A binder at this site had to cover exposed hydrophobic side chains while accommodating the charged and polar groups around them, on a surface built partly from helices and partly from loops. The target was methionine synthase from Bacillota, possibly a single domain of it, and the binder was a nanobody.

Target sequence: MTTLEELRQAIENGHPRDAQFLVSRALEEHIKPSLIVDQAMVPAMKTVGEYYKQNDADIPRILAAARSVRKGFDILEEKCGAMEEQSIGTVILGTVEGDLHDVGKNIVAIMFRSAGFKVIDLGVDISEKQFLKAVRDNPEVSIVCISSLLTTSIPEMQQVVKSLRRHDKEHRLKIMVGGGAVTQEFADTIGADAYTESAVDAAEKAKTFII

Starting nanobody: QVQLVESGGALVQPGGSLRLSCAASGFSLGLYSVRWYRQAPGKEREWVAAISALTDRTTYEDSVKGRFTISRDDARNTVYLQMNSLKPEDTAVYYCAAEDEIPGFFGLGQPSELHWGQGTQVTVSS

Here is the predicted structure of the unmutated complex.
């Protein structure tokens, strides 16, 4: 079995130490972080999520799988969080206030870094004021990515976009939105520059803004 | 029957303390994140605090940081909000809300929705 096949199985079976080791081994084999995520971690996560939907799903195994996912991402952040000496652009990334989901955001960060962007990752539960401060403190930023999986946080996303537009008089910012609670129709309504369904699509779309 | 029931709301003087409880019945909170929201008269419902099931991460709205503490007791299927140094501005109906965290964590692509309690009244007045 390949390292990525073993990593997928380690996550699906809930073996956190093995997942941690196999991410490190994949990096030592010079497998790109974006491929580790896209070809092993994400597919394994989807398998576990579908298993959870079953009436007799083994909850302890699912919790162990969640730990395995977190340990794998911890290694990716530890070994691949270093800034590129040169970048094609700088992105601010965060999830809106009230939303604690971080795994999807972390995948987006990895895909942007793999595409050559410098990523300023604000984290989760980011207020309108925190987004504005981040843009003010980082005048080189040209792209702001905002996500939400929680439907009750969608009005906050609209407020963030409105506020960023009001404070971007020179129209320098491209605003991208995503996450399971976001639709193309909503993105158009609030005036976002892009909506994307996946982290890979987000990174590819962001590159078009740099040209 | 799936329910969230808040309790512990009361009238208290400024500077006082209250502990709110959010008890779940008909389902287990062990895989759920829980949030507290509040709604003052004539205002929109606003987020106050949250706790994640999968990471135990806690987070707070800026105006309550250092005064409020969210915690969970999975054995009692209950989440608490300890509110200290209460101010008149904290007067509101407080709601707990729960989200099944597993589908979002594992990237199933579907939106998450909250299961809401009925609310408990907190009044801070001299």

All structures and outcomes here were computed, and none was confirmed by experiment. Numbering is sequential along each chain and follows no antibody scheme.

At the start, the nanobody's third binding loop, CDR3, laid I102, F105 and F106 against the target's helices, while its residues 111 to 114 lay near target L149 to T152 and G180. L31 in CDR1 also met the helices, and CDR2 reached target L100, D102 and D125. This was the first working design, and substitutions were carried forward only when they improved the prediction.

Round 1 changed L to I at position 54 and T to E at position 55, both in CDR2, and predicted binding improved. The old residues had only grazed the target. Now I54 rested on target A66, and E55 formed salt bridges with target R70 and K71, although it also lay near the like charge of target D74. Pairing an acid with this basic patch plausibly helped, but neither substitution was tested alone. Both entered the working design.

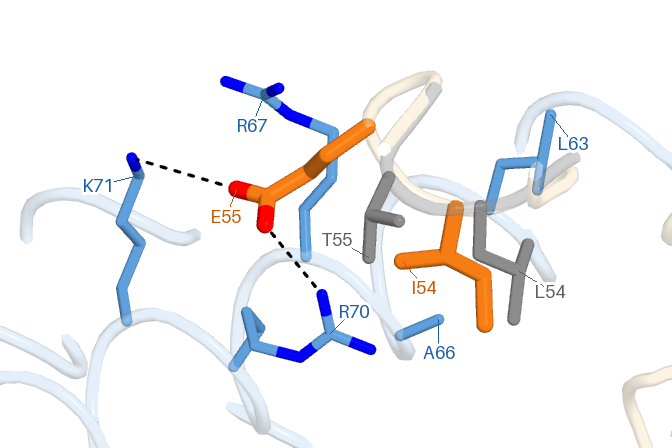
L to I at position 54 and T to E at position 55, with old side chains in gray, new ones in orange, and target L63, A66, R67, R70 and K71 in blue. Only one of the repeated predictions is pictured each time, with dashes for its possible hydrogen bonds; some don't hold up in repeat predictions, and the text doesn't count them.

Round 2 changed P to W at position 103 in CDR3, giving what was expected to be a weaker binder. Proline had rested against target Y52, whereas the much larger tryptophan only brushed target Y52 and K53. Proline also restricts the backbone, so its removal may have loosened the loop.

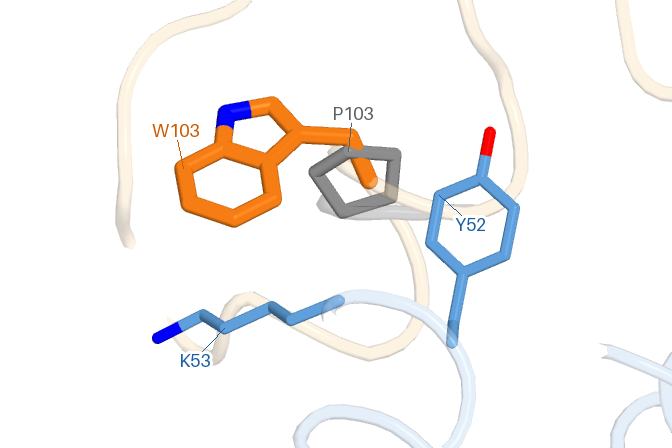
P to W at position 103, beside target Y52 and K53.

Round 3 made three CDR3 substitutions, F to K at position 106, E to S at position 113 and L to M at position 114, and predicted binding was reduced. F106 had nestled among target M45, V48, A65, A66 and V69, a hydrophobic pocket ill suited to a charge. The nanobody now docked differently, with the lysine against target E197. Neither S113 nor M114 kept a lasting contact, though L114 had covered target L150 and T152, so several losses could have contributed.

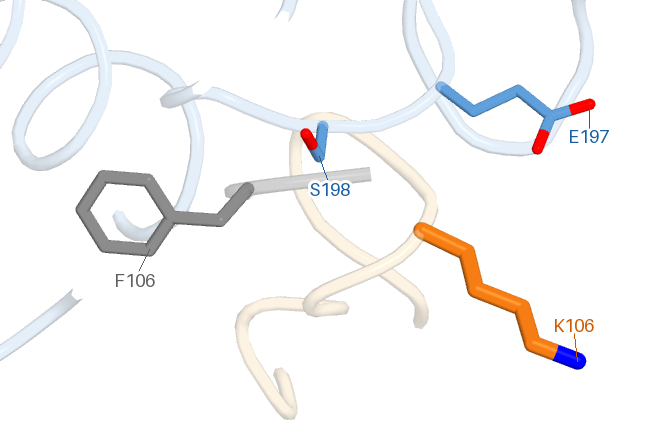
F to K at position 106 near target E197 and S198, with the old binder laid onto the new pose.

Round 4 paired I to L at position 102 with P to W at position 103, and by the model the result was less likely to bind. Leucine kept the isoleucine's contacts with target Y52 and I62 and added L63, while tryptophan leaned on target K53. However, binder L31 lost its hold on target Y52, I62 and L63. Since the tryptophan had been unfavorable alone, the leucine's share was unclear.

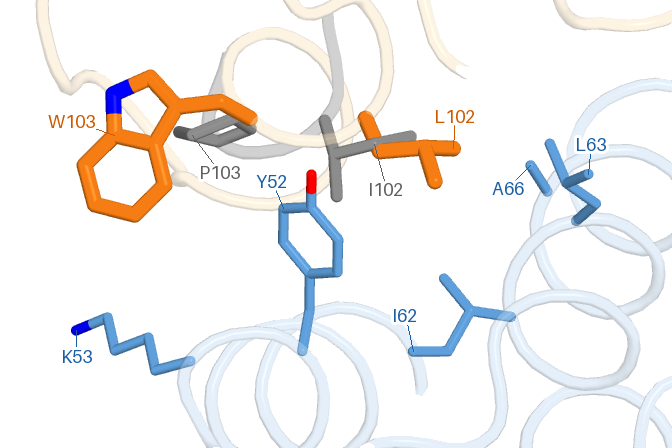
I to L at position 102 and P to W at position 103, with target Y52, K53, I62, L63 and A66.

Round 5 changed D to E at position 56 in CDR2 and left predicted binding essentially unchanged. Neither acid engaged the target consistently, and the charge was conserved. A hydrogen bond appeared elsewhere, between binder E113 and target T151, without evident benefit. The working design kept D56.

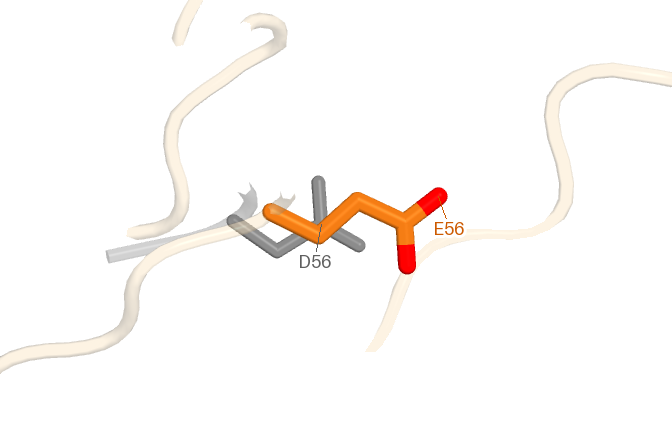
D to E at position 56, with no target residue close enough to be drawn.

Round 6 combined P to W at position 103 with G to A at position 104, and predicted binding fell. Tryptophan traded the proline's contact with target Y52 for K53, and alanine pressed on target H101, which glycine had scarcely reached. Among other shifts, binder L31 lost target I62 and binder L108 moved from target G49 to M45. The alanine did not rescue the tryptophan.

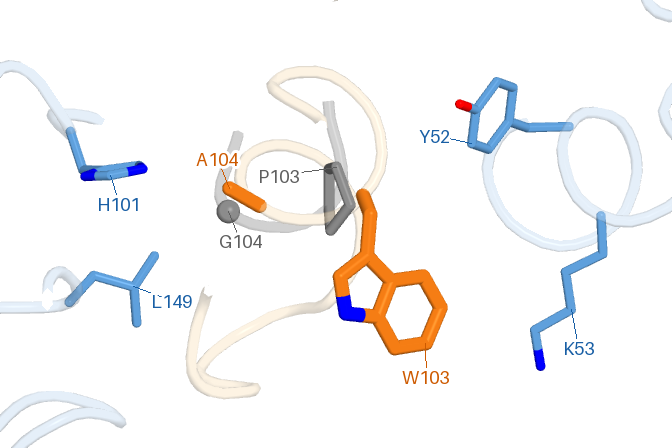
P to W at position 103 and G to A at position 104, with target Y52, K53, H101 and L149.

Round 7 joined P to W at position 103 and G to A at position 104 with Q to E at position 110, also in CDR3. A weaker binder was again expected. W103 and A104 met target K53 and H101, while the glutamate, like the glutamine before it, only skimmed target L149 and G180. Binder L31 lost helical contacts, as in every variant with this tryptophan, suggesting a disturbance that spread to CDR1.

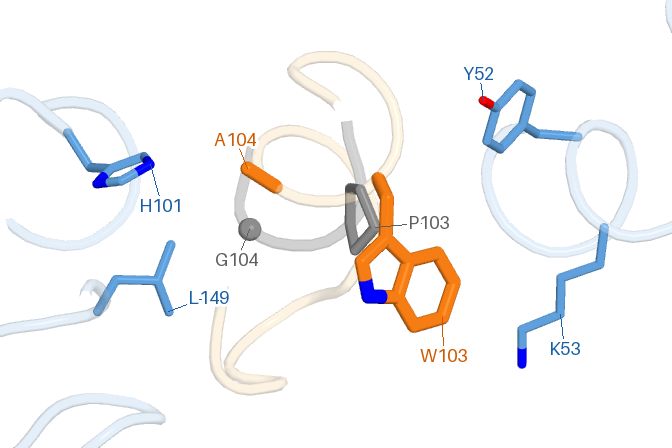
P to W at position 103 and G to A at position 104, near target Y52, K53, H101 and L149.

Round 8 changed F to Y at position 106 and L to H at position 108, and by the model the design was far less likely to bind. F106 had occupied the target's hydrophobic pocket, and L108 had lain over target G49. The variant could not be placed reliably, so its contacts could not be interpreted. The cost of burying polar groups on a nonpolar surface was one possible explanation.

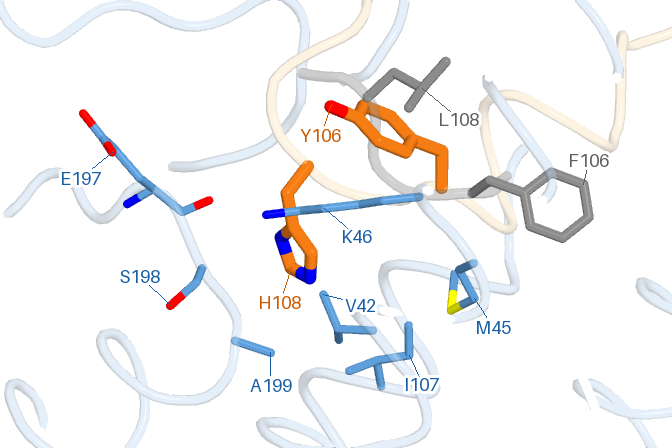
F to Y at position 106 and L to H at position 108, with target V42, M45, K46, I107, E197, S198 and A199.

Round 9 changed S to T at position 52 in CDR2, and predicted binding stayed about level. Serine had no stable partner, and threonine's extra methyl group brought only a glancing contact with target L100, apparently too little to matter. It was not kept.

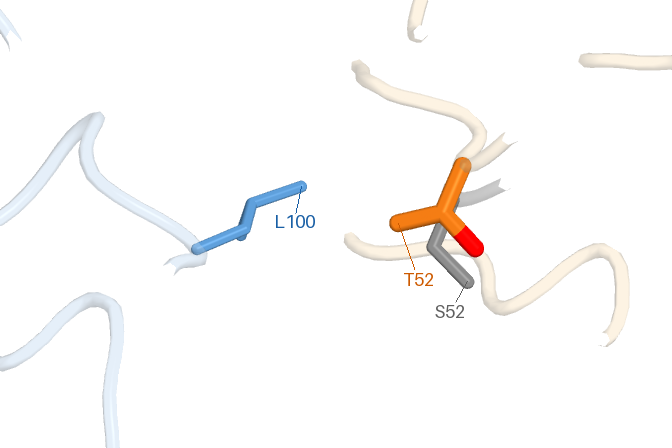
S to T at position 52, near target L100.

Round 10 combined S to T at position 52 with G to A at position 104, with no appreciable effect on predicted binding. Threonine again grazed target L100, and alanine sat more firmly on target H101 than glycine had, while binder R57 lost its packing against target R70. Both small additions seemed tolerated, but neither was adopted.

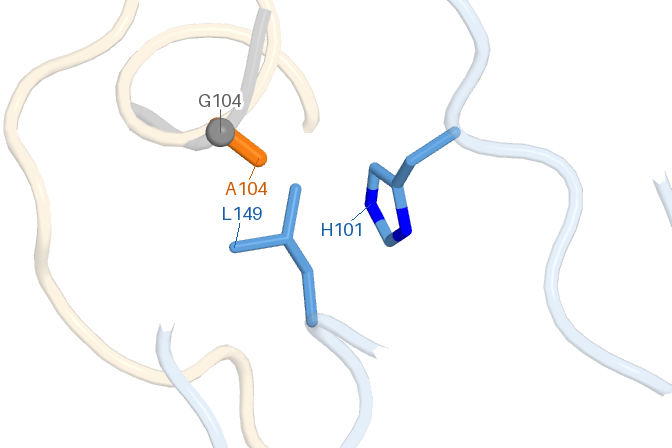
G to A at position 104, beside target H101 and L149.

Round 11 changed S to D at position 28 and R to G at position 35 in CDR1, and R to K at position 57 in CDR2. Predicted binding was reduced. Position 28 stayed at the fringe near target I59, and glycine gave up R35's faint contacts. R57 had formed salt bridges with target D74 and D102, whereas lysine merely lay against target L100. Arginine's broad charged group may have spanned acids that lysine could not, though this substitution was not isolated.

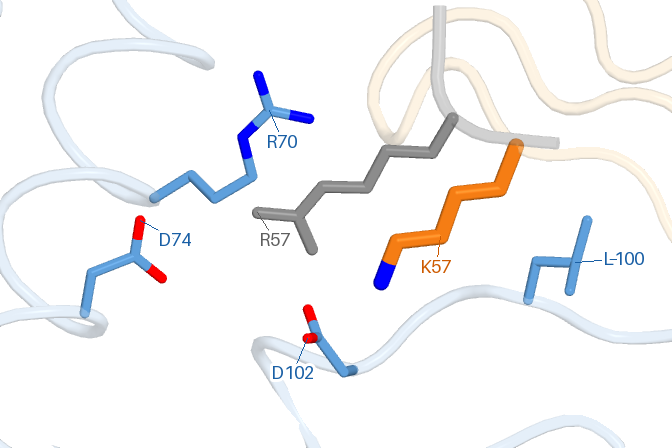
R to K at position 57, with target R70, D74, L100 and D102.

Round 12 changed R to F at position 35 and I to Y at position 54, and the result was expected to be a much weaker binder. Phenylalanine settled on target L150, which arginine had only brushed. Tyrosine retained the contact with target A66 and hydrogen-bonded to target R70. Binder L31, R57 and P111 lost packing elsewhere, but the contacts did not readily explain so large a decline.

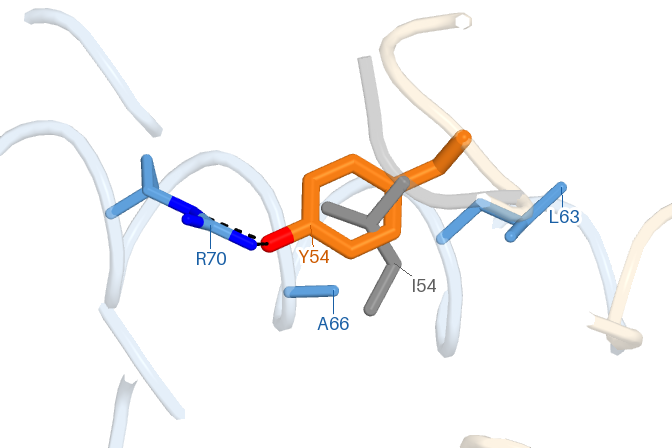
I to Y at position 54, with target L63, A66 and R70.

Round 13 changed F to Y at position 105 in CDR3, which reduced predicted binding. The ring still lay against target A66, V69, R70 and V103, and the tyrosine added hydrogen bonds to the target backbone at A66 and R70. Meanwhile binder E55 lost its salt bridge to target R70. The new bonds may not have repaid that loss and the cost of stripping water from a hydroxyl.

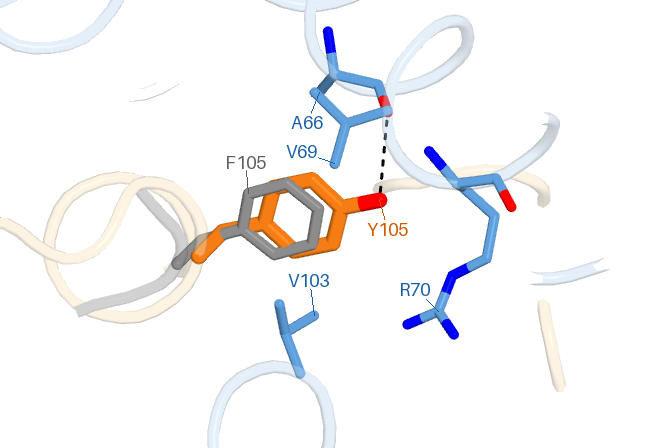
F to Y at position 105, among target A66, V69, R70 and V103.

Round 14 changed Q to E at position 110 alone, and predicted binding was much the same. Glutamine had skimmed target L149 and G180, and glutamate skimmed only G180. The new charge probably stayed in solvent, and the working design retained Q110.

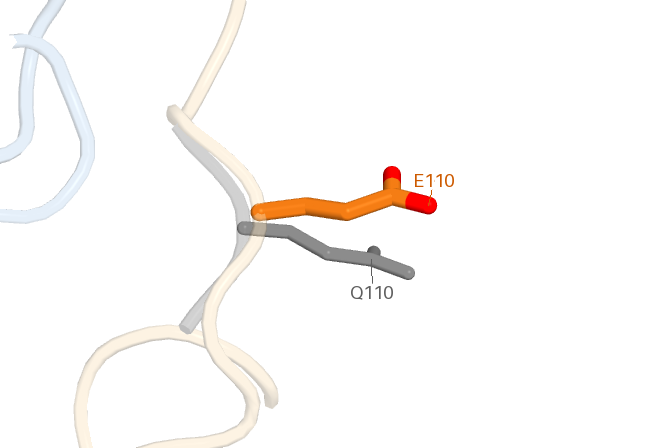
Q to E at position 110, with no target residue near enough to be drawn.

Round 15 changed P to G at position 111 in CDR3, leaving the design about as likely to bind, by the model. Proline's packing against target G180 and A181 gave way to a hydrogen bond between the glycine backbone and that of target G180. Gain and loss may have balanced, and the proline stayed.

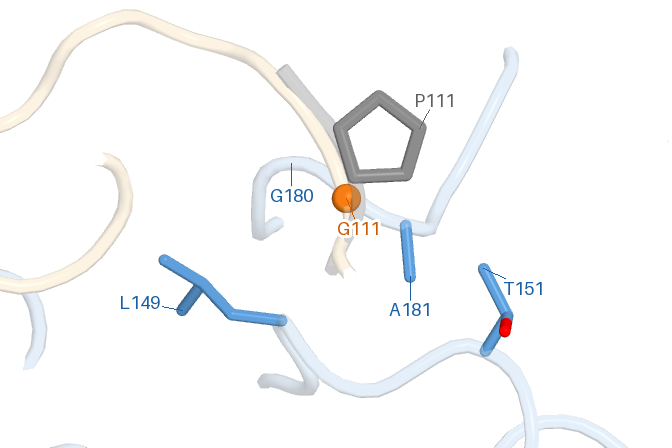
P to G at position 111, with target L149, T151, G180 and A181.

Round 16 changed I to M at position 102, giving what was expected to be a stronger binder. Both side chains touched target Y52 and I62, so the partners alone did not explain the gain. The flexible, unbranched methionine may have fitted them more comfortably. Nearby, binder I54 gained target R67 and binder F106 exchanged target A65 for G49, while binder E55 lost its salt bridge to target R70. M102 joined the working design.

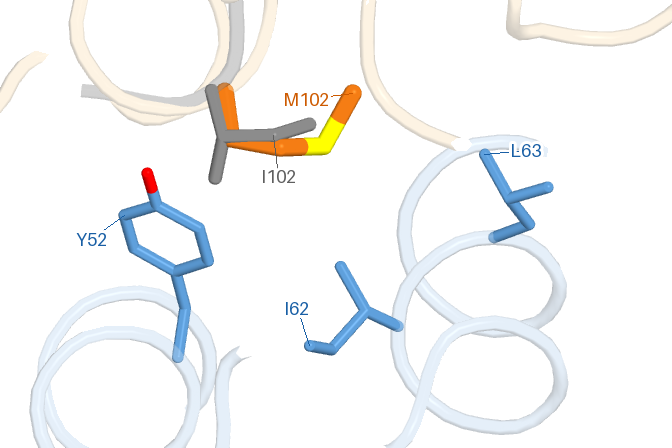
I to M at position 102, with target Y52, I62 and L63.

Round 17 changed M to L at position 102 and G to A at position 104, and predicted binding declined. Leucine kept target Y52 but met L63 in place of I62, while alanine, like glycine, hardly reached target H101 and L149. Because the alanine had seemed harmless in round 10, the branched leucine was the likelier cause, although that comparison involved an earlier working design.

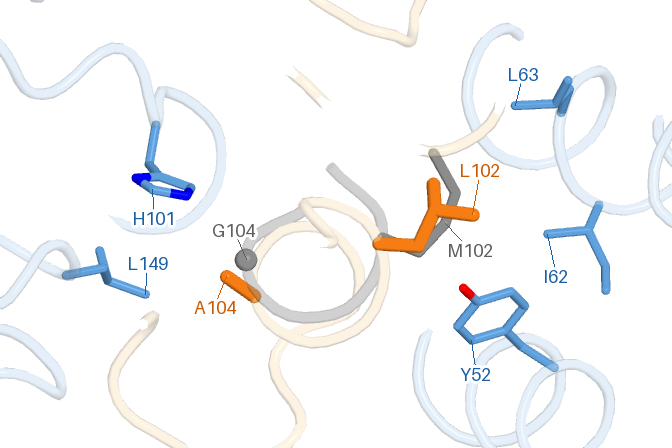
M to L at position 102 and G to A at position 104, with target Y52, I62, L63, H101 and L149.

Round 18 changed R to I at position 35, Q to L at position 110 and S to H at position 112, and predicted binding improved. The nanobody shifted on the target. R35 had by then been hydrogen-bonded to the backbone of target G98 and in contact with L100, whereas isoleucine only grazed target L150 and T152. Position 110 left the edge of target L149 and G180 to lie along K53. Histidine rested on target L149, replacing the serine's backbone hydrogen bonds to L149 and T151. In the binder's framework, Y37 gained a hydrogen bond to the backbone of target T152, and W47 met target E97 and G98. The benefit may have come from this reseating as a whole, and all three substitutions were kept.

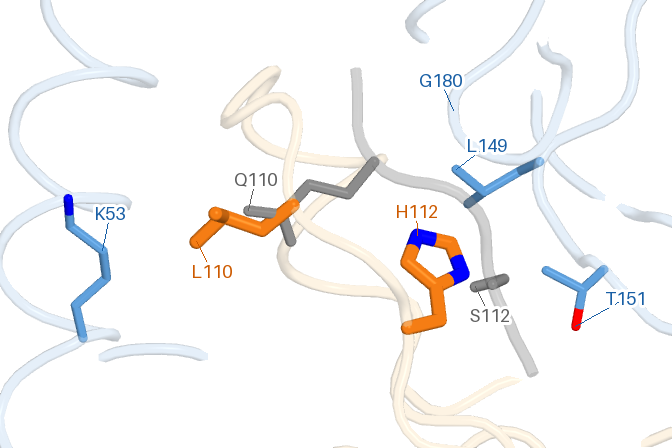
S to H at position 112 and Q to L at position 110, with target K53, L149, T151 and G180 and the old binder laid onto the new pose.

That design was the best overall, carrying I35, I54, E55, M102, L110 and H112. Its interface was modelled with confidence, and it was expected to be a far stronger binder than the starting nanobody.

Final nanobody: QVQLVESGGALVQPGGSLRLSCAASGFSLGLYSVIWYRQAPGKEREWVAAISAIEDRTTYEDSVKGRFTISRDDARNTVYLQMNSLKPEDTAVYYCAAEDEMPGFFGLGLPHELHWGQGTQVTVSS

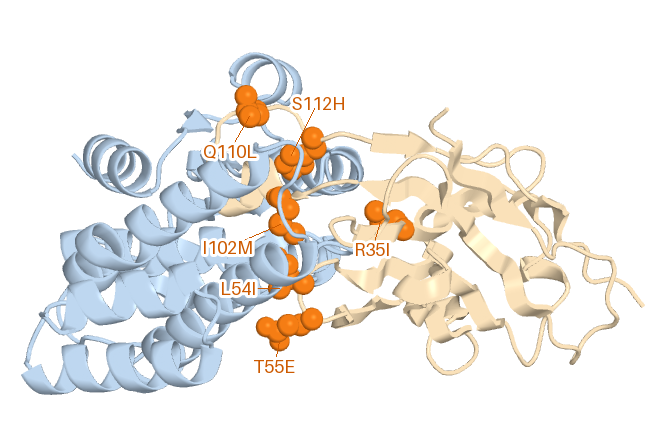
The whole final complex, with the target in pale blue, the binder in pale orange and side chains that differ from the start as orange spheres.

Against this target, the predictions favored a hydrophobic CDR3 on the helices. That meant phenylalanine at binder position 105 against target A66, V69, R70 and V103, and another at 106 in the pocket by target M45 and V48. Around target Y52, they favored methionine at binder position 102 and proline at 103, supported by binder L31 and L108. At the charged rim, the preferred CDR2 combined I54 with an acid at 55 facing target R70 and K71, and an arginine at 57 reaching target D102. Binder I35, L110 and H112 were favored as a set, in a pose where binder Y37 and E99 hydrogen-bonded to the target's T151 and T152 region.

The predictions disfavored tryptophan at binder position 103 and tyrosine at 105, each tested alone. They also disfavored combinations that put polar or charged residues at 106 and 108, leucine at 102, lysine at 57, or aromatic rings at both 35 and 54. The small changes tried at 52, 56, 104 and 111 offered no predicted gain.